Scientist: The target is a bacterial nucleotide pyrophosphohydrolase, or possibly one domain of it: MKVSEYQNLAARTINPELTNNELEKHALFGMVGEIGEIHSIYQKTYQGHRINPEHLKKELGDLLWFISEFCTASEWTMEEIMQMNIDKLKSRYPEGFDTDNSLHRSEEDI

The starting design is a 74-residue minibinder: SRARRAADEFMRHGPAGQEKVMLRHYRRMSPSTLRLRLGILRGLADSGRFSPEVQDFIEMMMSAVRQVQREQAQ

The two are predicted to dock like this:
Amino acid sequence: MKVSEYQNLAARTINPELTNNELEKHALFGMVGEIGEIHSIYQKTYQGHRINPEHLKKELGDLLWFISEFCTASEWTMEEIMQMNIDKLKSRYPEGFDTDNSLHRSEEDI
Amino acid sequence: SRARRAADEFMRHGPAGQEKVMLRHYRRMSPSTLRLRLGILRGLADSGRFSPEVQDFIEMMMSAVRQVQREQAQ
């Protein structure tokens, strides 16, 4: 599935009665909630529980849905947001992850 | 999901009803979950990037979290 196909399919389940500002609120409320659900899954491991991978994947999918909703409400494609993040990562980590680059060492260190 | 059902229910109410729904939602949460929620919300509120309406909404959520935290502290 392409990212644009996902965003189009996810948009089919957005409440059409909400304004873009209301959709932003809905998405923000939901994203905070989904992060809380994921945290609760990991919090239970301290009680000896195992992480259920299917449950975790489901909650990550729900988090992506809210991100997609926010993008749609803002008239952004998920692809452009992902590209912006990749461009930032390439600037900071031109050779891939490197602990030294986390200290802002760059190709300019000659 | 639980988060989507909560968000849907929340958006069906006007401001006074929304506060009550938030409080009910947060009262089911552990202290550690509430601390995480408050940290996220503070970051959003401090960004300065939202319309006044969305800013007020974020601050309403923070107020509800803080109220529940006070209740749990006994």

How does it sit on the target?

Colleague: It has four helices, but no placement on the target that can be trusted. All structures and binding effects here are computed, not measured, and may be mistaken. Each variant is built on the best design so far, the reference, and compared with it.

Scientist: Would M22V, in the binder's second helix, disrupt binding?

Colleague: No, predicted binding looks undisturbed. The mutation trades a flexible hydrophobic side chain for a short, branched one. Neither version docks convincingly, so the starting design stays the reference.

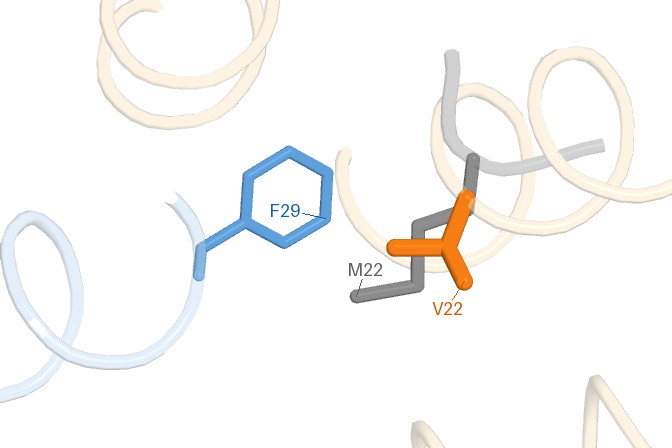
M22V near the target's F29, with the old side chain gray, the new one orange and target residues blue. Only one of the repeated predictions is pictured each time, with dashes for its possible hydrogen bonds; the text follows the consensus of the predictions, so the two can differ.

Scientist: True or false: with F57Y in the fourth helix, the binder no longer binds as well as the reference.

Colleague: False; it is predicted to bind about as well. Tyrosine keeps the ring and adds a hydroxyl, but the placement remains uncertain. The binder keeps F57.

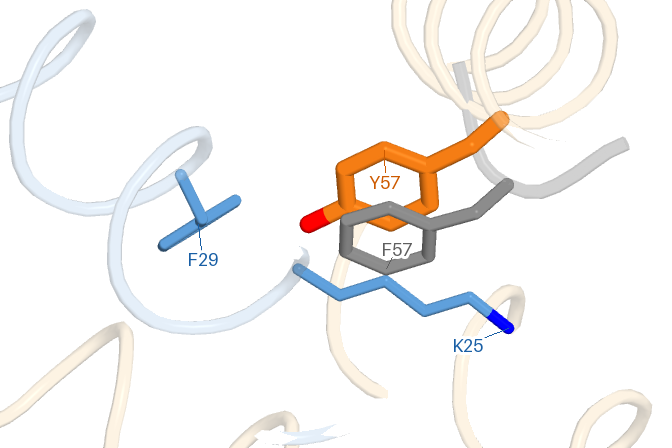
F57Y with the target's K25 and F29.

Scientist: Can the M61R variant out-bind the reference?

Colleague: No, it falls short in the prediction. A charge replaces a hydrophobic side chain in the fourth helix, which could be costly if that spot needs to be buried. With neither design reliably docked, that is only a guess.

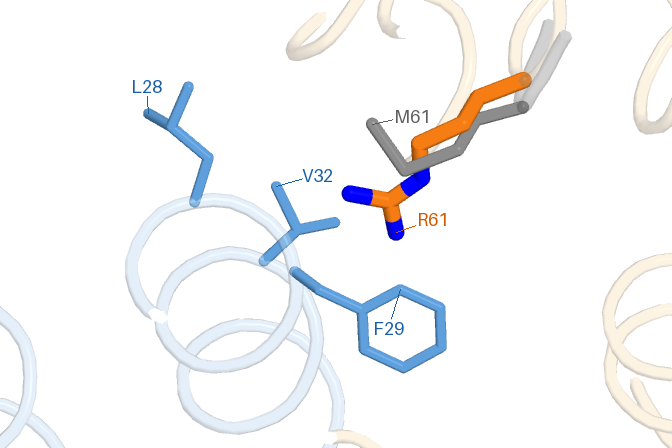
M61R with the target's L28, F29 and V32.

Scientist: Should I prioritize F10K when choosing which binders to make?

Colleague: No, deprioritize it; predicted binding falls. This puts a flexible, charged side chain in place of a ring in the first helix. The binder still finds no definite position, so there are no contacts to explain the drop.

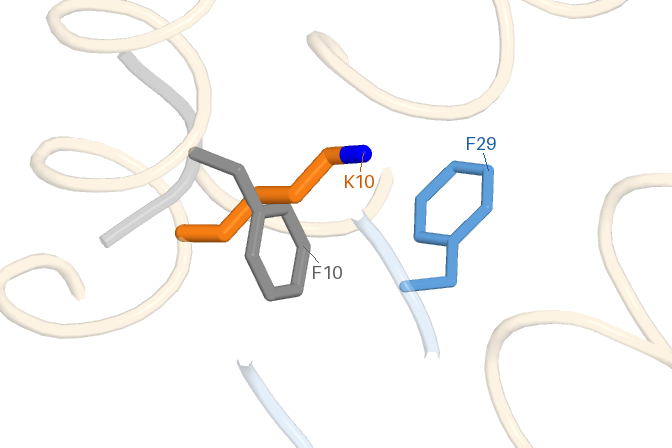
F10K near the target's F29, with the old binder laid onto the new pose.

Scientist: Is A7G/M22R deleterious to binding?

Colleague: Yes, it is predicted to be. Glycine tends to loosen a helix, here the first, and arginine brings a charge into the second. Either could be responsible, and the docking is too uncertain to tell.

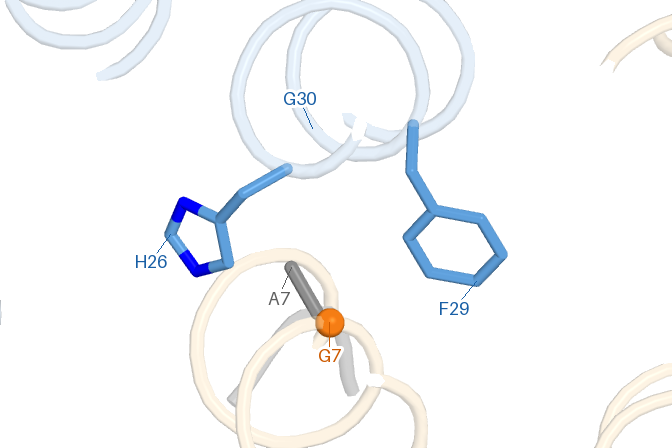
A7G with the target's H26, F29 and G30.

Scientist: Would F10V disrupt binding?

Colleague: No, it greatly enhances predicted binding. The binder now takes a definite position, with its V10 against the target's F29. My inference is that valine offers that ring a hydrophobic surface without the bulk of phenylalanine or the charge of lysine. This variant becomes the reference.

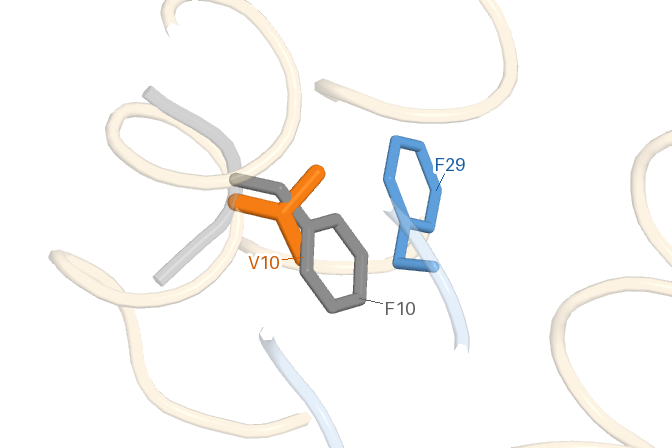
F10V beside the target's F29.

Scientist: True or false: with F50K, the binder no longer binds as well as the new reference.

Colleague: True, it is predicted to bind far less well. The binder's F50, in the loop before the fourth helix, rests on the target's L28, whereas lysine makes no lasting contact. The binder's E53 also loses its hydrogen bond to the target's N21 and its packing against N21 and K25. The ring seems to anchor that end of the interface, so it stays.

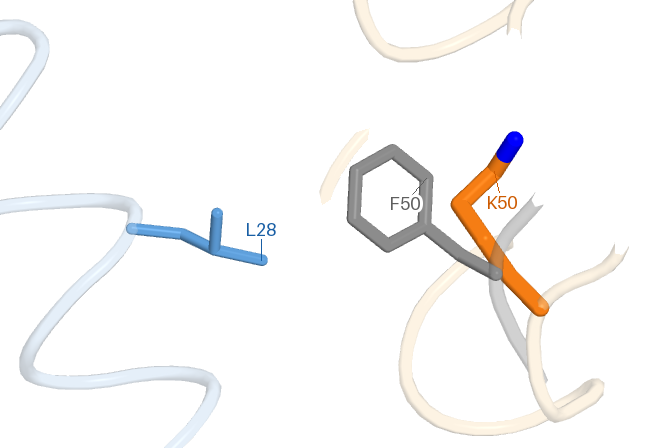
F50K with the target's L28.

Scientist: Can the H25Y variant out-bind the reference?

Colleague: Yes, it is predicted to. Both side chains reach from the second helix to the target's F29, and the new contacts appear in the first helix. The binder's A6 and A7 meet the target's F29 and F66, respectively, and its R2 forms a salt bridge with the target's E37. The larger ring may seat the binder more snugly. F10V/H25Y is now the reference.

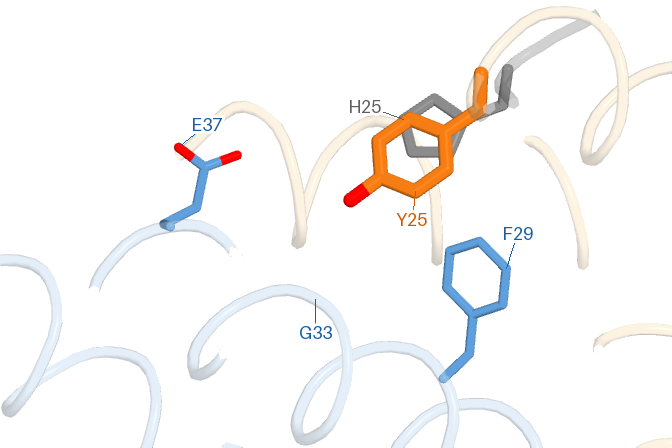
H25Y with the target's F29, G33 and E37.

Scientist: Should I prioritize L41H, in the third helix?

Colleague: No; predicted binding falls sharply. The binder's L41 only grazes the target's V32, and histidine presses against it more fully, but the surroundings rearrange. The binder's I40 shifts from the target's I35 to V32, and its V54 from the target's E24 to N21. Its T33 gains a hydrogen bond to the target's H39, while the R2 salt bridge goes. A rigid, polar ring may fit poorly beside a hydrophobic valine, even while touching it more.

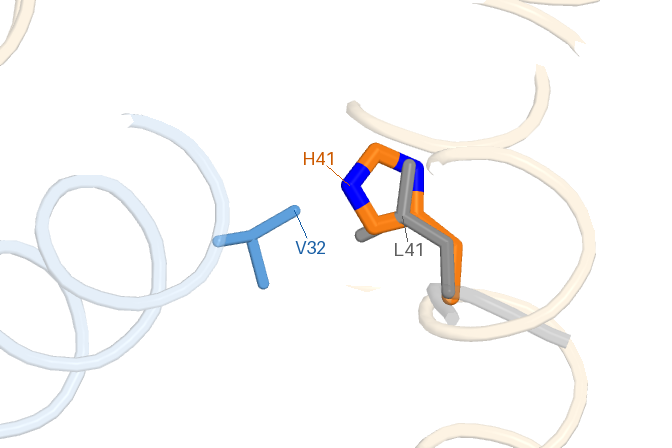
L41H beside the target's V32.

Scientist: Is D8Y/V54Y deleterious to binding?

Colleague: Yes, severely so in the prediction. In the reference, the binder's D8 in the first helix hydrogen bonds to the target's H26, and its V54 in the fourth lies against the target's E24. With both tyrosines, the docking becomes unreliable. The lost carboxylate or the added bulk could explain it, but neither mutation appears alone.

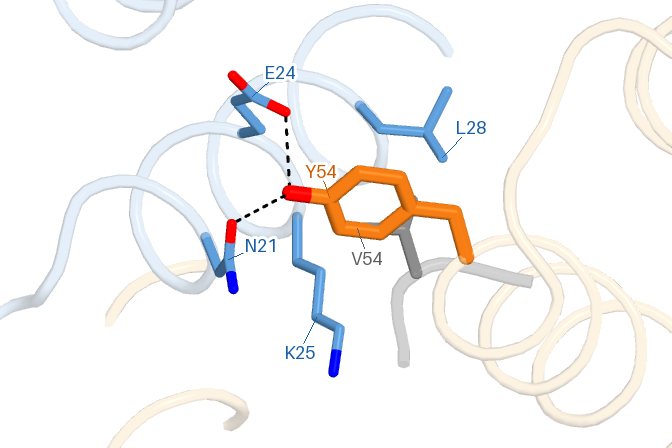
V54Y with the target's N21, E24, K25 and L28.

Scientist: Would P52E disrupt binding?

Colleague: No, the modelled binding is about the same. Neither proline nor glutamate at this spot, early in the fourth helix, keeps contact with the target, which probably explains the tolerance. The reference stands.

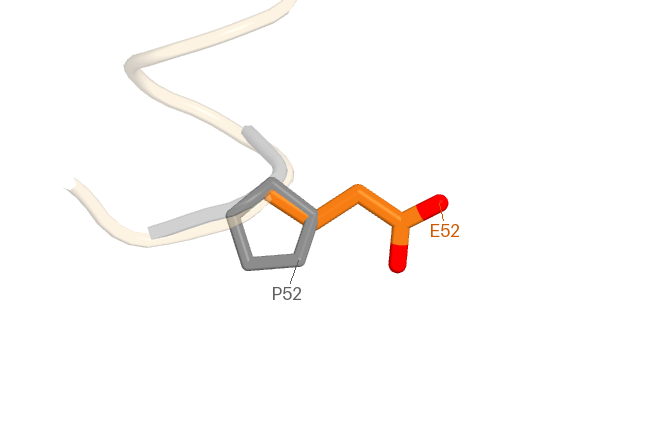
P52E, with no target residue close enough to be drawn.

Scientist: True or false: with R66E, the binder no longer binds as well as the reference.

Colleague: False; it is expected to bind about as well. This position, farther along the fourth helix, has no stable target contact with either charge. The salt bridge from the binder's R2 to the target's E37 disappears, which suggests that it contributes little. The mutation isn't carried forward.

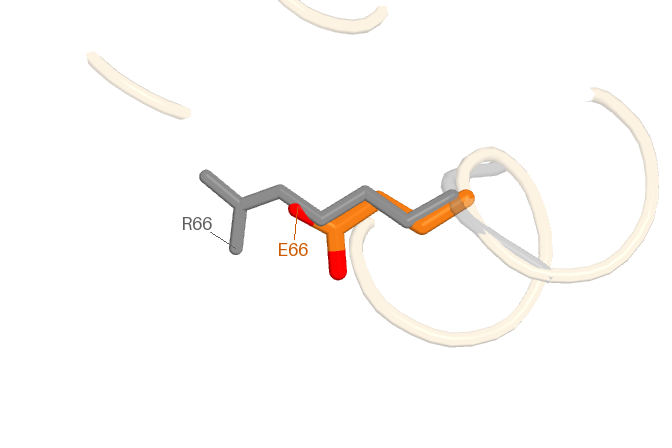
R66E, with no target residue near enough to show.

Scientist: Can the L41F/E53V variant out-bind the reference?

Colleague: No, the prediction puts it far behind. The binder's E53, in the fourth helix, lies against the target's N21 and K25, with a hydrogen bond to the first and a salt bridge to the second. Valine can form neither and merely brushes K25. Meanwhile, the binder's F41 leans on the target's V32, and its I40 again moves from the target's I35 to V32, as it does with histidine. Either the lost polar contacts or another ring at position 41 could be the cause.

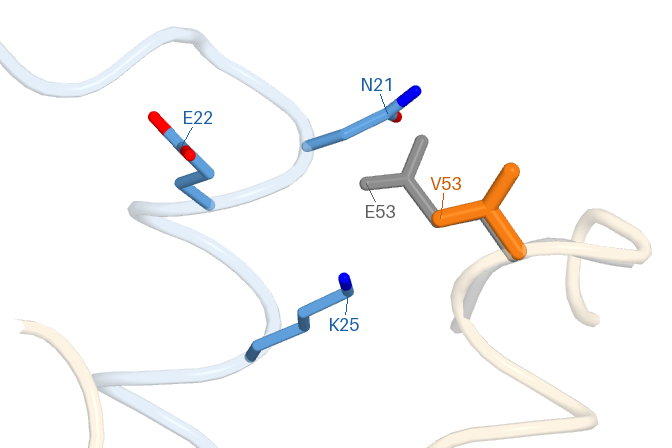
E53V with the target's N21, E22 and K25.

Scientist: Should I prioritize F57V?

Colleague: No, deprioritize it; predicted binding drops steeply. In the reference, the binder's F57 lies against the target's K25 and F29, and with valine the binder loses its definite placement. Valine is probably too short to span both. Tyrosine's tie fits a need for a large ring, though it comes from a design that isn't reliably docked.

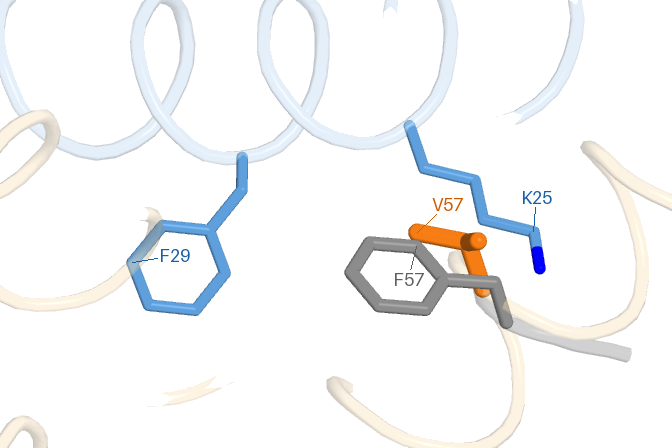
F57V with the target's K25 and F29, with the variant laid onto the earlier design's pose.

Scientist: Is S30T deleterious to binding?

Colleague: No, it is predicted to be neutral. The binder's S30, in the loop before the third helix, hydrogen bonds to the target's Q43, while threonine makes only glancing contact. That particular bond appears dispensable, but nothing is gained, so serine stays.

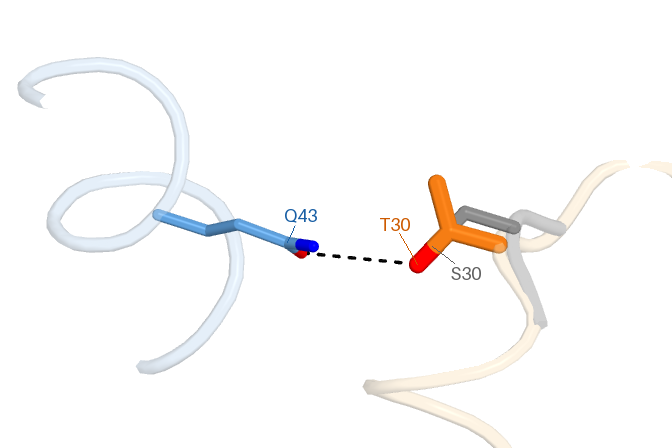
S30T beside the target's Q43.

Scientist: Would M22W disrupt binding?

Colleague: Yes, predicted binding is badly disrupted. The binder's M22 nestles against the target's F29, and with tryptophan no dependable placement remains. Several binder side chains already surround that ring, so there may be no room for something so large and rigid.

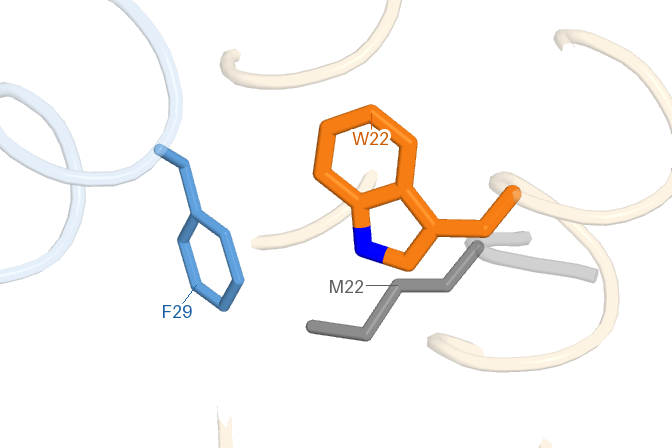
M22W near the target's F29.

Scientist: True or false: with V10A, the binder no longer binds as well as the reference.

Colleague: True, it is predicted to bind less well. Alanine loses the hold that the binder's V10 has on the target's F29. The binder's S1 gains contact with the target's D62, and its Y25 a hydrogen bond to the target's E37, but these apparently don't compensate. Taking the four side chains together, I infer that phenylalanine is too large, alanine too small and lysine too polar, so valine stays.

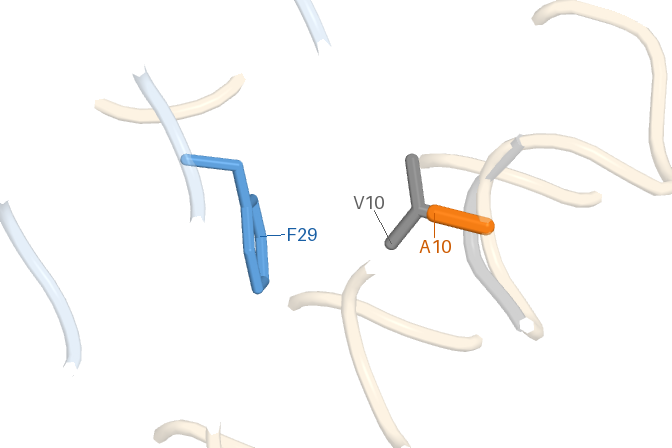
V10A with the target's F29.

Scientist: Can the E19R/R37V variant out-bind the reference?

Colleague: Yes, it can, according to the prediction. Position 19, in the second helix, has no persistent target contact before or after. At position 37, in the third helix, both arginine and valine touch the target's V32. The binder's Y25 now lies on the target's G33 and hydrogen bonds to its backbone and to the target's E37, while the binder's R2 loses its salt bridge. A compact valine may suit V32 and leave the tyrosine room, but neither mutation can be credited separately. Both enter the reference.

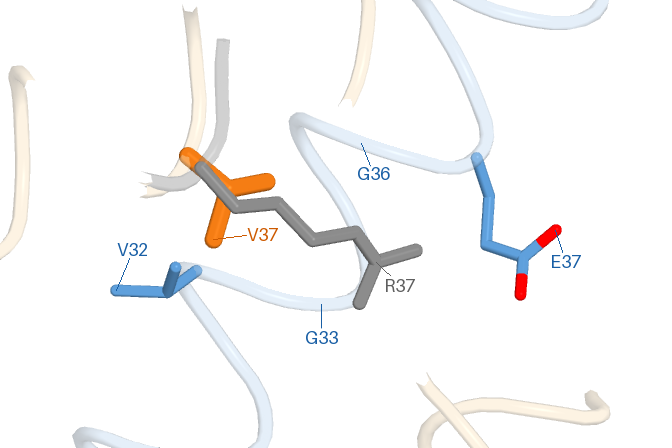
R37V with the target's V32, G33, G36 and E37.

Scientist: Which design is best overall?

Colleague: The F10V/E19R/H25Y/R37V variant, which docks confidently and is predicted to bind far better than the starting design: SRARRAADEVMRHGPAGQRKVMLRYYRRMSPSTLRLVLGILRGLADSGRFSPEVQDFIEMMMSAVRQVQREQAQ

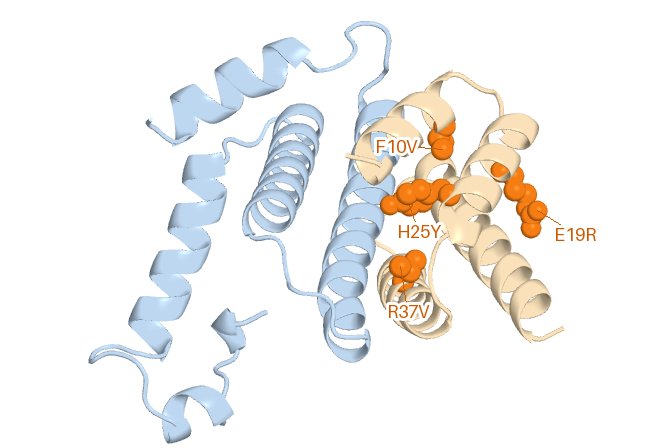
The whole final complex, with the target pale blue, the binder pale orange and the side chains that differ from the start as orange spheres.

Scientist: So what does this target want from a binder?

Colleague: The predictions favor a closely fitted hydrophobic pocket around the target's F29, formed by the binder's A6, A7, V10, M22, Y25, F57 and M61. They favor a compact, branched side chain at 10, methionine over tryptophan at 22, a large ring at 57, and tyrosine at 25, where it can also form hydrogen bonds. Alongside, the binder's F50 and I58 cover the target's L28, its V37 and L41 cover the target's V32, and its I40 meets the target's I35.

Polar contacts border that core. The binder's D8 pairs with the target's H26, its E53 with the target's N21 and K25, and its S32 and T33 with the target's Q43, though none of these binder residues is changed on its own. Binder positions 30, 52 and 66 tolerate the mutations tried.

The predictions argue against positive charge at binder positions 10, 50 and 61, against shrinking V10 or F57, and against crowding position 22 or putting a ring at 41. Above all, they favor side chains sized to the target's hydrophobic patch, since an extra contact can come with a poorer overall fit.